# An antibody interface on a molybdopterin synthase sulfur carrier subunit

A lone histidine, set on a strand between a glutamate and a leucine, marked the binding site on the molybdopterin synthase sulfur carrier subunit from a Chloroflexota bacterium. The binder was an antibody Fv, varied by a script that made each mutant from the best design so far, here called the parent. All structures and changes in binding were computed predictions, and none was measured.

Target sequence: MACVYIPSLMQKLSNGISQIEVDGQNVREVIDNLDLKFPGIKDKLVENKGPIPKLKSSISVAVDGQITNVGLIQKISPNCEIHFLPAIAGGS

Starting design: VH: EVQLQESGAELMKPGASVKISCKATGYVKGILPIEWIKQRPGHSLEWIGEIFAQVGAPYYNEKVKGKVTFTADASSNTAYMQLSSLTSEDSAVYYCARLKRSYIYWGQGTTLTVSS VL: DIELTQSPATLSVTPGDSVSLSCRASQSVDRWLHWYQQKSHESPRLLIKYASESVSGIPSRFSGSGSGTDFTLSINSVETEDFGVYFCQQTQVSPKTFGGGTKLDIK

Predicted complex (target, then binder):
């Protein structure tokens, strides 16, 4: 189970829940399972306009405090913490 | 080991503004979330909100909207909380804290006294 | 906001006694309930996380139980260093909230 932190802008979709345990072996599965609990939240995180789904360019994902460079395929370990954050503009 | 060092005690007059700092030292890796908690004598502890210093993303308790502003300097691992339009109701000890999945680290607290 | 009601407000005990402190939430917070100890003039110290998970460096005489709305912190054989105030905190629903505390006093 991963501990998922839901940012305040999305908390209307979670009825005020800001932290929840969610199953998944990677970020994509965690987002899918999060959307099962809170329909519509995946659309705030994932863009399906190309041939392959990817995180919206406005979103960064931190896993145990580290911004992922591989996006949706990022592996998830048990008891990890996942934060959905605004993307860091300008890089480094 | 992470340590959180807060700025010193403040004695302020009503209507003024104050900025409290919280500097993280020691081994700090990745995104640094800093939380702020208020403790008035005779009252419950109150969560004010948090900020992720690396992205400048503050989250506030709705009850403090308009009173509190969070900022951060990621290069110095320092978070700031500014309180505006001070009243006696703002007199309290203010803690910063950092939660990393298995541990929470607390600053020593900053005592704010607002007195006419 | 989720209200956390702690009971009793004050508990007077002799070292060696075993005690249980209660925290009740106004709605389910699942297992997102944490226990803290605060001694006079000190910052809070995390004792138990996620209702029942141990914290490194915390004596084993501290344990937690419960889920949903009803939670208990147990101290087996209280020591003189355990006197202080104990708070529960929920972190599932924004805003995060704390209970009013239970003061553990020497008899």
């Amino acid at each position: 189970m991963a501990c998922v932190y839901i940012p305040s802008l999305m908390q209307k979709l979670s009825n005020g829940i800001s932290q929840i345990e969610v199953d998944g072996q990677n970020v994509r599965e965690v987002i899918d399972n999060l959307d099962l609990k809170f329909p519509g939240i995946k659309d705030k995180l994932v863009e399906n306009k190309g041939p392959i789904p990817k995180l919206k360019s406005s979103i960064s994902v931190a896993v145990d405090g580290q911004i992922t460079n591989v996006g949706l395929i990022q592996k998830i370990s048990p008891n990890c913490e996942i934060h959905f954050l605004p993307a860091i503009a300008g890089g480094s | 080991e992470v340590q959180l060092q807060e700025s010193g005690a403040e004695l302020m007059k009503p209507g003024a503004s104050v900025k409290i700092s919280c500097k993280a030292t020691g081994y700090v890796k990745g995104i640094l979330p800093i939380e702020w908690i208020k403790q008035r004598p005779g009252h419950s502890l109150e969560w004010i909100g948090e900020i992720f210093a690396q992205v400048g993303a503050p989250y506030y308790n709705e009850k403090v909207k308009g009173k509190v502003t969070f900022t951060a300097d990621a290069s110095s691992n320092t978070a700031y909380m500014q309180l505006s339009s001070l009243t006696s109701e703002d007199s309290a000890v203010y803690y910063c804290a950092r939660l990393k999945r298995s541990y929470i680290y607390w600053g020593q607290g900053t005592t704010l006294t607002v007195s006419s | 906001d989720i209200e956390l009601t702690q009971s009793p407000a004050t508990l007077s005990v002799t070292p060696g006694d075993s005690v249980s402190l209660s925290c009740r939430a106004s709605q389910s917070v699942d297992r997102w309930l944490h226990w803290y100890q605060q001694k006079s003039h000190e910052s809070p110290r995390l004792l138990i996380k996620y209702a029942s998970e141990s914290v490194s460096g915390i004596p084993s005489r501290f344990s937690g139980s419960g889920s949903g709305t009803d939670f208990t912190l147990s101290i087996n054989s209280v020591e003189t260093e355990d006197f202080g105030v104990y708070f529960c905190q929920q972190t599932q629903v924004s805003p995060k909230t704390f209970g009013g505390g239970t003061k553990l006093d020497i008899k």

Numbering runs sequentially along each chain and follows no antibody scheme. Heavy- and light-chain residues carry the prefixes H: and L:, while target residues have none. In the starting model, the heavy chain covered His83, Leu85 and the loop around Gly65, and the light chain lay along the stretch from Gly16 to Glu21.

## CDR-L1 and the heavy-chain face

Predicted binding after L:R31I was on par with that of the parent, which was retained. L:Arg31 in CDR-L1 had formed a salt bridge with Glu21, whereas isoleucine only grazed that residue. Elsewhere, H:Arg101 gained a hydrogen bond to Asn79. The salt bridge appeared dispensable, perhaps because exposed charges are nearly as well satisfied by water.

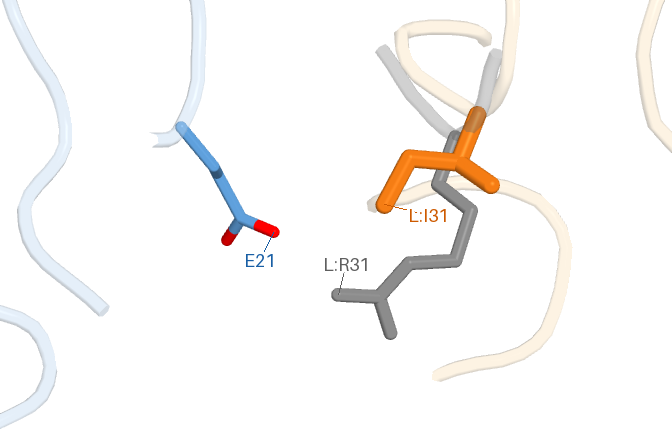
L:R31I beside Glu21, with the old side chain in gray, the new one in orange and the target in blue. Here and below, any dashes link polar atoms that lie close in one sampled model; the text counts only contacts that most of the models share.

The mutant bearing H:F52N was predicted to hold the target less well than the parent. H:Phe52 in CDR-H2 had rested against His83 and Leu85. The asparagine mutant could not be placed reliably, so its contacts were unknown, but a small polar amide would plausibly cover this pair less well than an aromatic ring.

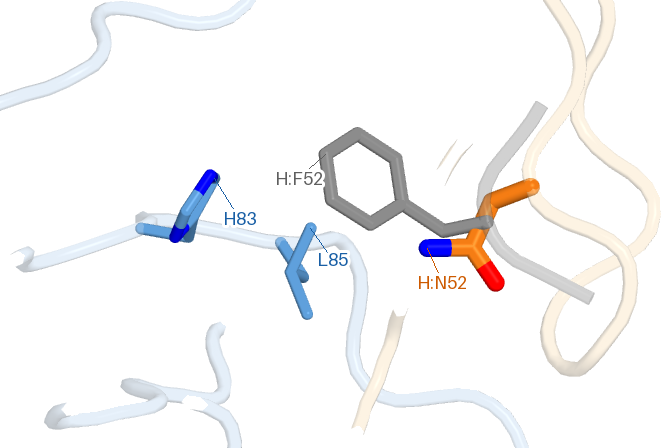
H:F52N with target residues His83 and Leu85.

Versus the parent, H:K29P+H:G30L+H:I31D+H:Y59F was expected to be the weaker binder. In CDR-H1, H:Ile31 had made a main-chain hydrogen bond with Gly65 and nestled against Gly65, Ile67 and Leu85. Aspartate kept only the packing against Gly65, and H:Pro29 and H:Leu30 lost the faint contacts of their predecessors. H:Phe59 lay against Pro7 and Pro86, where tyrosine had met Ser8. Placing a charge beside a hydrophobic patch was a likely cost, although no substitution could be blamed individually.

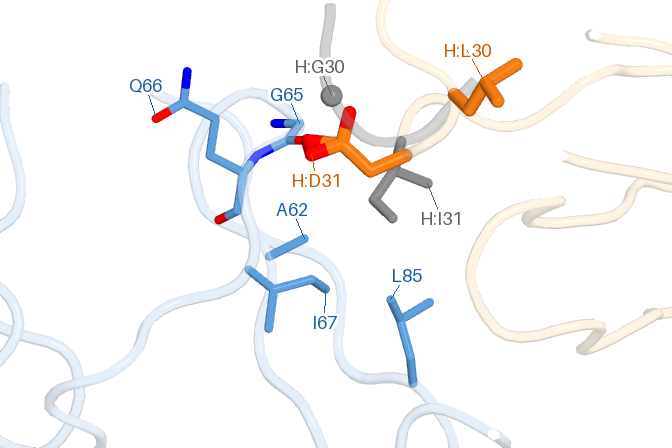
H:I31D and H:G30L with Ala62, Gly65, Gln66, Ile67 and Leu85 of the target.

## CDR-L3 along Gly16 to Gln19

The model suggested that L:V93S left affinity where it was, and the parent stayed. Valine and serine alike only brushed Gly16, Ile17 and Ser18, so the side chain probably contributed little. H:Val55 also lost its contact with Ile88, without evident cost.

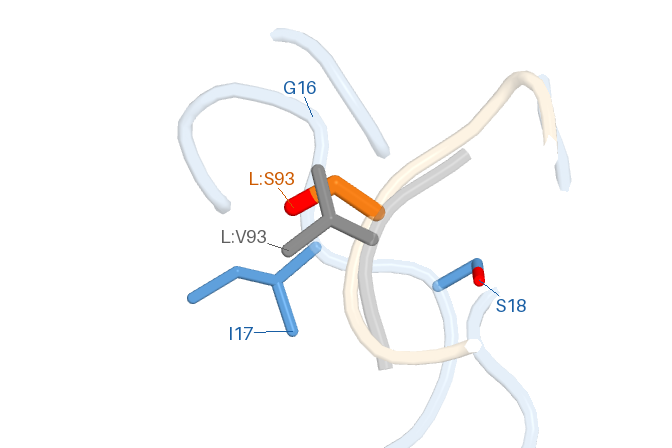
L:V93S next to Gly16, Ile17 and Ser18.

Against this target, L:Q92T made for a worse binder in the prediction. The main chain of L:Gln92 had been hydrogen bonded to those of Ser18 and Gln19, with further bonding to Ser18. Threonine preserved only the main-chain pairing with Ser18, and a new hydrogen bond from L:Ser94 to Gln11 did not compensate. Branching close to the backbone may have disturbed the alignment of the loop with the target.

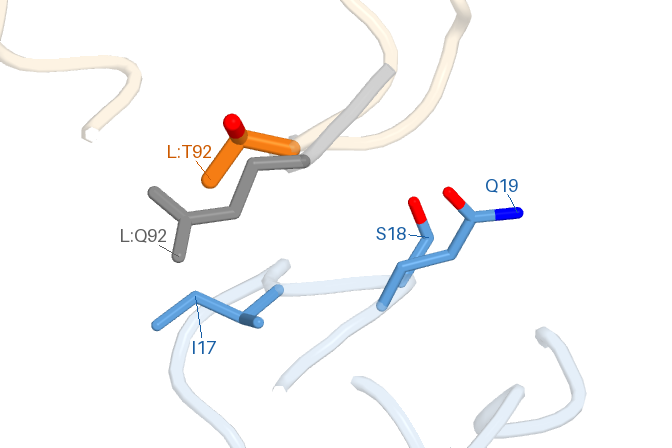
L:Q92T alongside Ile17, Ser18 and Gln19.

## CDR-H1 and the loop around Gly65

When H:L32Y was introduced, predicted affinity rose, and this mutant became the parent. Leucine had made no consistent contact with the target. Tyrosine lay against Asp64, Gly65 and His83 and formed hydrogen bonds to Glu81 and the backbone of Asp64, while L:Thr91 gained one to Gln19. A broad ring tipped with a hydroxyl seemed well suited to a surface offering both room to pack and polar partners.

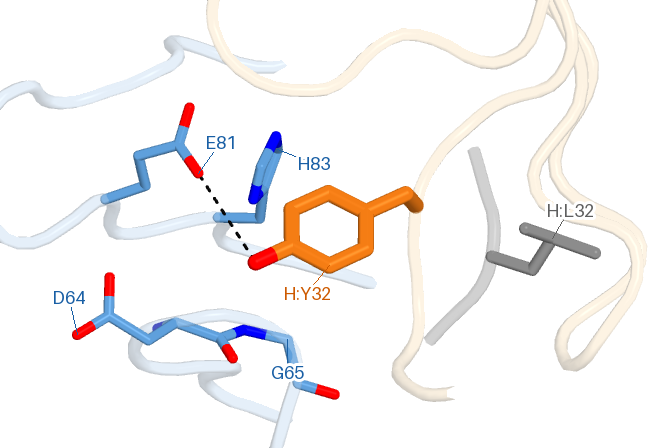
H:L32Y among Asp64, Gly65, Glu81 and His83.

Modelled binding after H:Y32K was worse than that of the new parent. Lysine formed a salt bridge with Glu81 but gave up the packing against Asp64, Gly65 and His83, along with the bond to the Asp64 backbone. Complementary charge was apparently no substitute for the ring, despite the acidic surroundings.

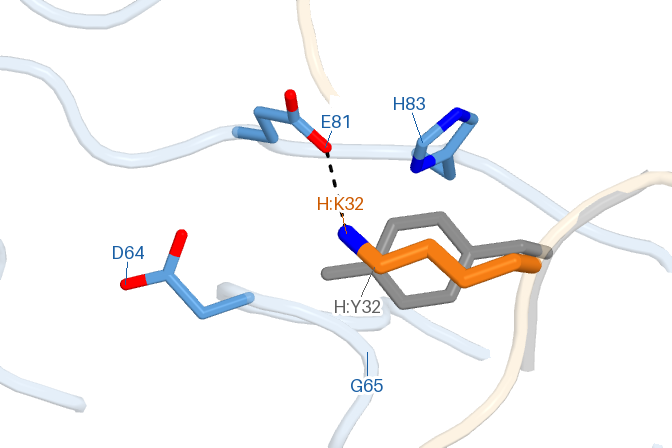
H:Y32K with Asp64, Gly65, Glu81 and His83.

The mutant carrying H:G30I was computed to bind less tightly than the parent. Isoleucine settled against Gly65, which the binder's glycine had scarcely reached. H:Ile31 also gained packing there, as did H:Leu99 against Tyr5, while H:Tyr32 lost its bond to the Asp64 backbone. The added contacts did not explain the decline, though a bulky, branched residue may have fitted the loop poorly.

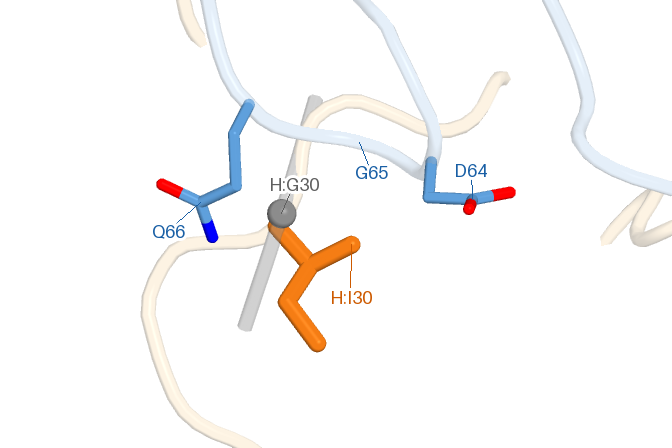
H:G30I near Asp64, Gly65 and Gln66.

Compared with the same parent, H:G30D was predicted to be the stronger binder, and it was carried forward. Aspartate likewise lay against Gly65. H:Lys29 gained a backbone hydrogen bond to Gln66, and H:Ile31 gained packing against Ala62 and Gly65. Hydrogen bonds were lost from H:Tyr32 to the Asp64 backbone, from H:Arg101 to the Asn79 backbone and from L:Thr91 to Gln19.

Both substitutions at H:30 thus touched Gly65 and cost the bond to Asp64, so neither feature accounted for their opposite outcomes. The shorter, polar aspartate may have better suited the loop's shape and its exposure to water.

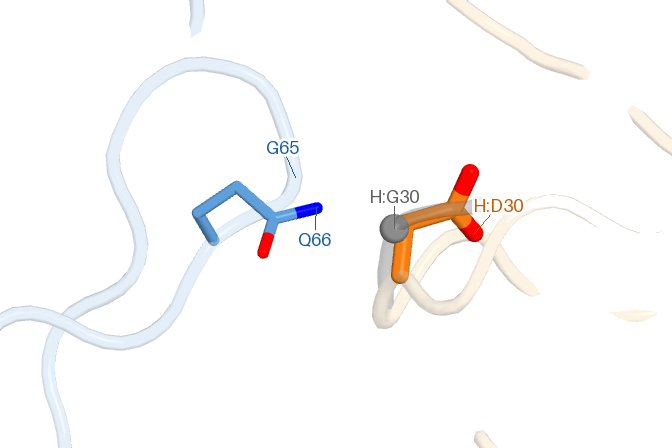
H:G30D beside Gly65 and Gln66.

## CDR-H1 and the surrounding loops

According to the model, H:V55L+H:R101S+L:S94H+L:K96T left affinity about where it had been, and the set was not kept. H:Leu55 met Leu85 and Ile88 just as valine had. At H:101, serine gave up the salt bridge with Asp64 but formed hydrogen bonds with Glu81 and Tyr5. L:His94 retained the main-chain bond to Gly16, added a hydrogen bond to Gln11 and lay against Gln11 and Ser18. L:Thr96 lost the marginal contact that lysine had made with Gln19. These positions were either tolerant or subject to gains and losses that cancelled.

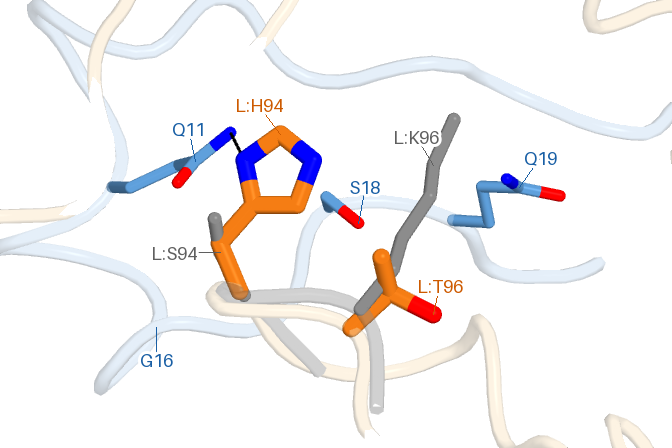
L:S94H and L:K96T with Gln11, Gly16, Ser18 and Gln19.

The substitution H:I31V made for an essentially unchanged binder in the calculation, so isoleucine remained. Valine no longer reached His83, but kept the main-chain bond to Gly65 and the packing against Ala62, Gly65, Ile67 and Leu85. H:Arg101 meanwhile gained a salt bridge with Glu81 and a bond to the Asn79 backbone. A slightly smaller aliphatic side chain seemed sufficient for this patch.

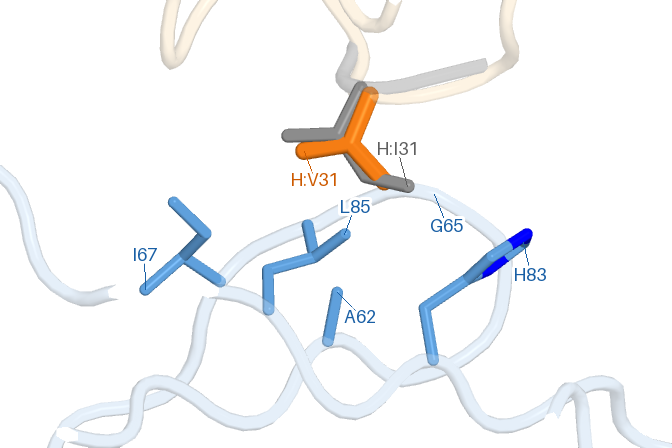
H:I31V against Ala62, Gly65, Ile67, His83 and Leu85.

With H:Y32S in the binder, predicted affinity fell. Tyrosine had covered Asp64, Gly65, Glu81 and His83 and hydrogen bonded to Glu81, whereas serine made no lasting contact. H:Ile31 also lost His83 and Leu85, and new bonds elsewhere, including one from H:Asp30 to Gln66, did not make up the difference. Taken with leucine and lysine, this suggested that the position needed the reach and flat surface of tyrosine, and that a hydroxyl alone was insufficient.

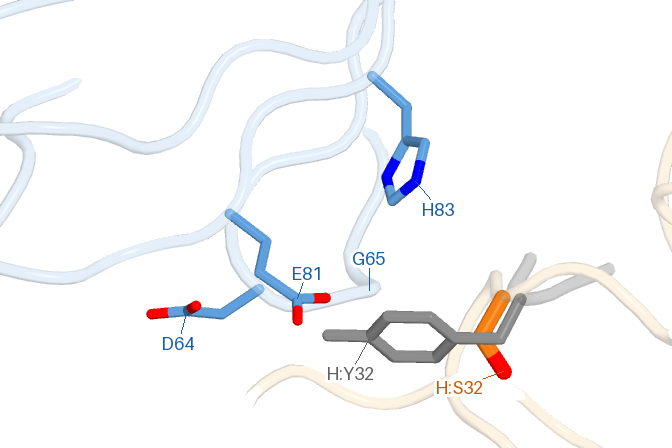
H:Y32S with Asp64, Gly65, Glu81 and His83.

## The strands bearing Cys3, Tyr5 and His83

Computed binding after H:F52Y+H:A57Y+H:K100R+L:W32F was better than that of the parent, and the whole set was adopted. H:Tyr52 kept the packing against His83 and Leu85 and added a hydrogen bond to His83. Where alanine had touched only Pro86, H:Tyr57 also covered Leu85 and hydrogen bonded to Ser8. L:Phe32 met Cys3, Gln19, Ile20 and Glu21 as tryptophan had, and neither lysine nor arginine at H:100 engaged the target steadily.

Elsewhere, H:Leu99 came against Tyr5, H:Ser102 bonded to Glu81, and H:Asp30 replaced H:Lys29 as the partner of Gln66, while H:Ile31 lost His83 and Leu85. The new tyrosines offered a plausible explanation, but none of these substitutions was tested alone.

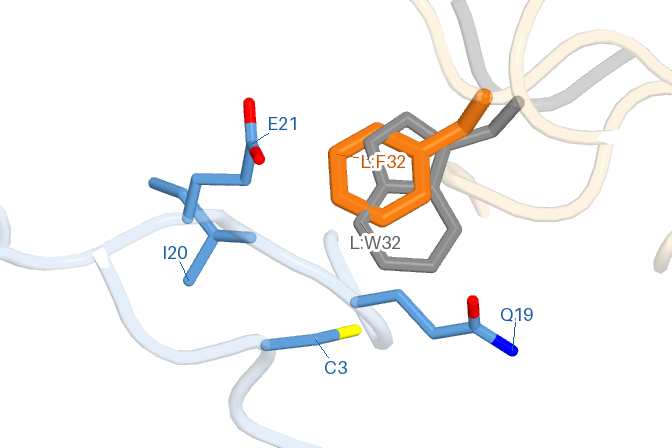
L:W32F against Cys3, Gln19, Ile20 and Glu21.

The mutant bearing H:Y52V was expected to attach less firmly than this parent. Valine still touched Leu85 but lost both the packing and the hydrogen bond at His83. Although H:Tyr32 gained contact with that histidine, H:Leu99 left Tyr5 and H:Ser102 lost its bonding to Glu81. Together with the asparagine result, this pointed to a need for an aromatic ring spanning His83 and Leu85.

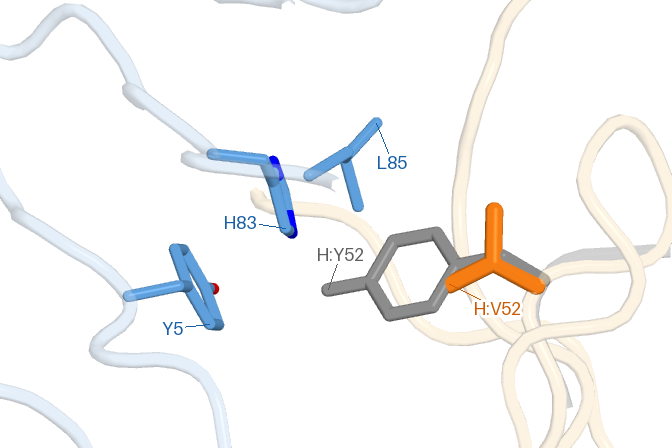
H:Y52V with Tyr5, His83 and Leu85.

Relative to the parent, H:L99E was predicted to be an equally good binder, and it was not adopted. This CDR-H3 position exchanged packing against Tyr5 for a hydrogen bond to it. The glutamate also brought a like charge close to Glu81, which lost its bonding to H:Ser102. The new bond may have offset those costs, or this corner may have mattered little.

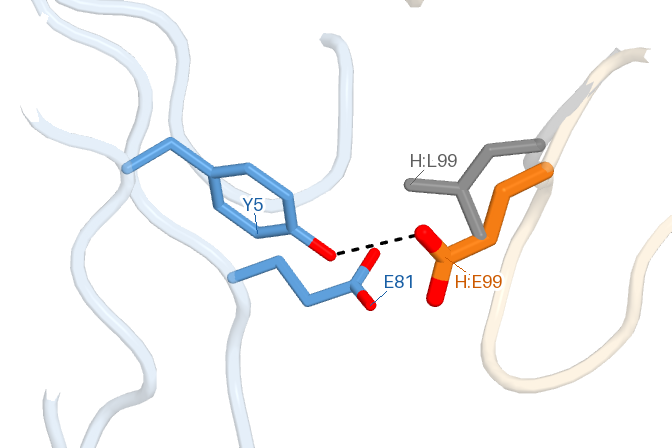
H:L99E near Tyr5 and Glu81.

The model indicated that H:D30S+H:V55P+H:Y57R+L:F32W left affinity far lower than before. No dependable arrangement of the complex emerged, so the new contacts could not be read. The substitutions replaced the aspartate that bonded to Gln66, the valine against Ile88, the tyrosine over Leu85 and Pro86, and the phenylalanine beside Cys3. Tryptophan at L:32 had been accommodated in earlier parents, which made the heavy-chain changes the likelier cause, though their effects could not be separated.

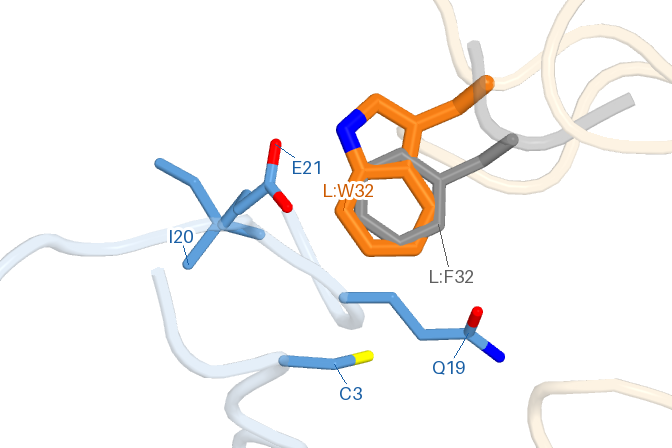
L:F32W with Cys3, Gln19, Ile20 and Glu21.

## The interface as a whole

The best design carried H:G30D+H:L32Y+H:F52Y+H:A57Y+H:K100R+L:W32F. It had a confidently modelled interface and was predicted to bind far better than the starting Fv.

Final design: VH: EVQLQESGAELMKPGASVKISCKATGYVKDIYPIEWIKQRPGHSLEWIGEIYAQVGYPYYNEKVKGKVTFTADASSNTAYMQLSSLTSEDSAVYYCARLRRSYIYWGQGTTLTVSS VL: DIELTQSPATLSVTPGDSVSLSCRASQSVDRFLHWYQQKSHESPRLLIKYASESVSGIPSRFSGSGSGTDFTLSINSVETEDFGVYFCQQTQVSPKTFGGGTKLDIK

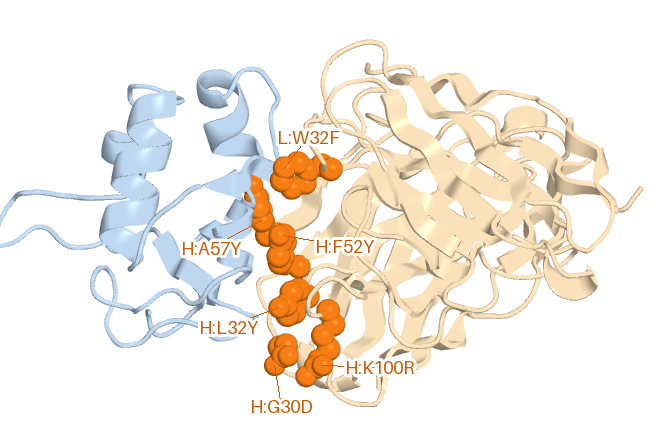
The final complex, with the target in pale blue, the binder in pale orange and side chains that differ from the start as orange spheres.

The predictions favored aromatic coverage of the surface around His83, with tyrosine at H:32 between the Gly65 loop and Glu81, and a ring at H:52 across His83 and Leu85. Tyrosines at H:52 and H:57 and phenylalanine at L:32 were supported only as part of a set. Beside the Gly65 loop, aspartate was preferred at H:30, and either isoleucine or valine served at H:31. On the light chain, glutamine at L:92 was favored, with its main chain paired to Ser18 and Gln19. Positions L:31, L:93 and H:99 tolerated the changes tried.

The substitutions to avoid, by these predictions, were small or non-aromatic residues at H:32 and H:52, isoleucine at H:30 and threonine at L:92. Overall, the modelled target rewarded rings that combined packing with hydrogen bonding, and intact main-chain pairing, more than it rewarded salt bridges.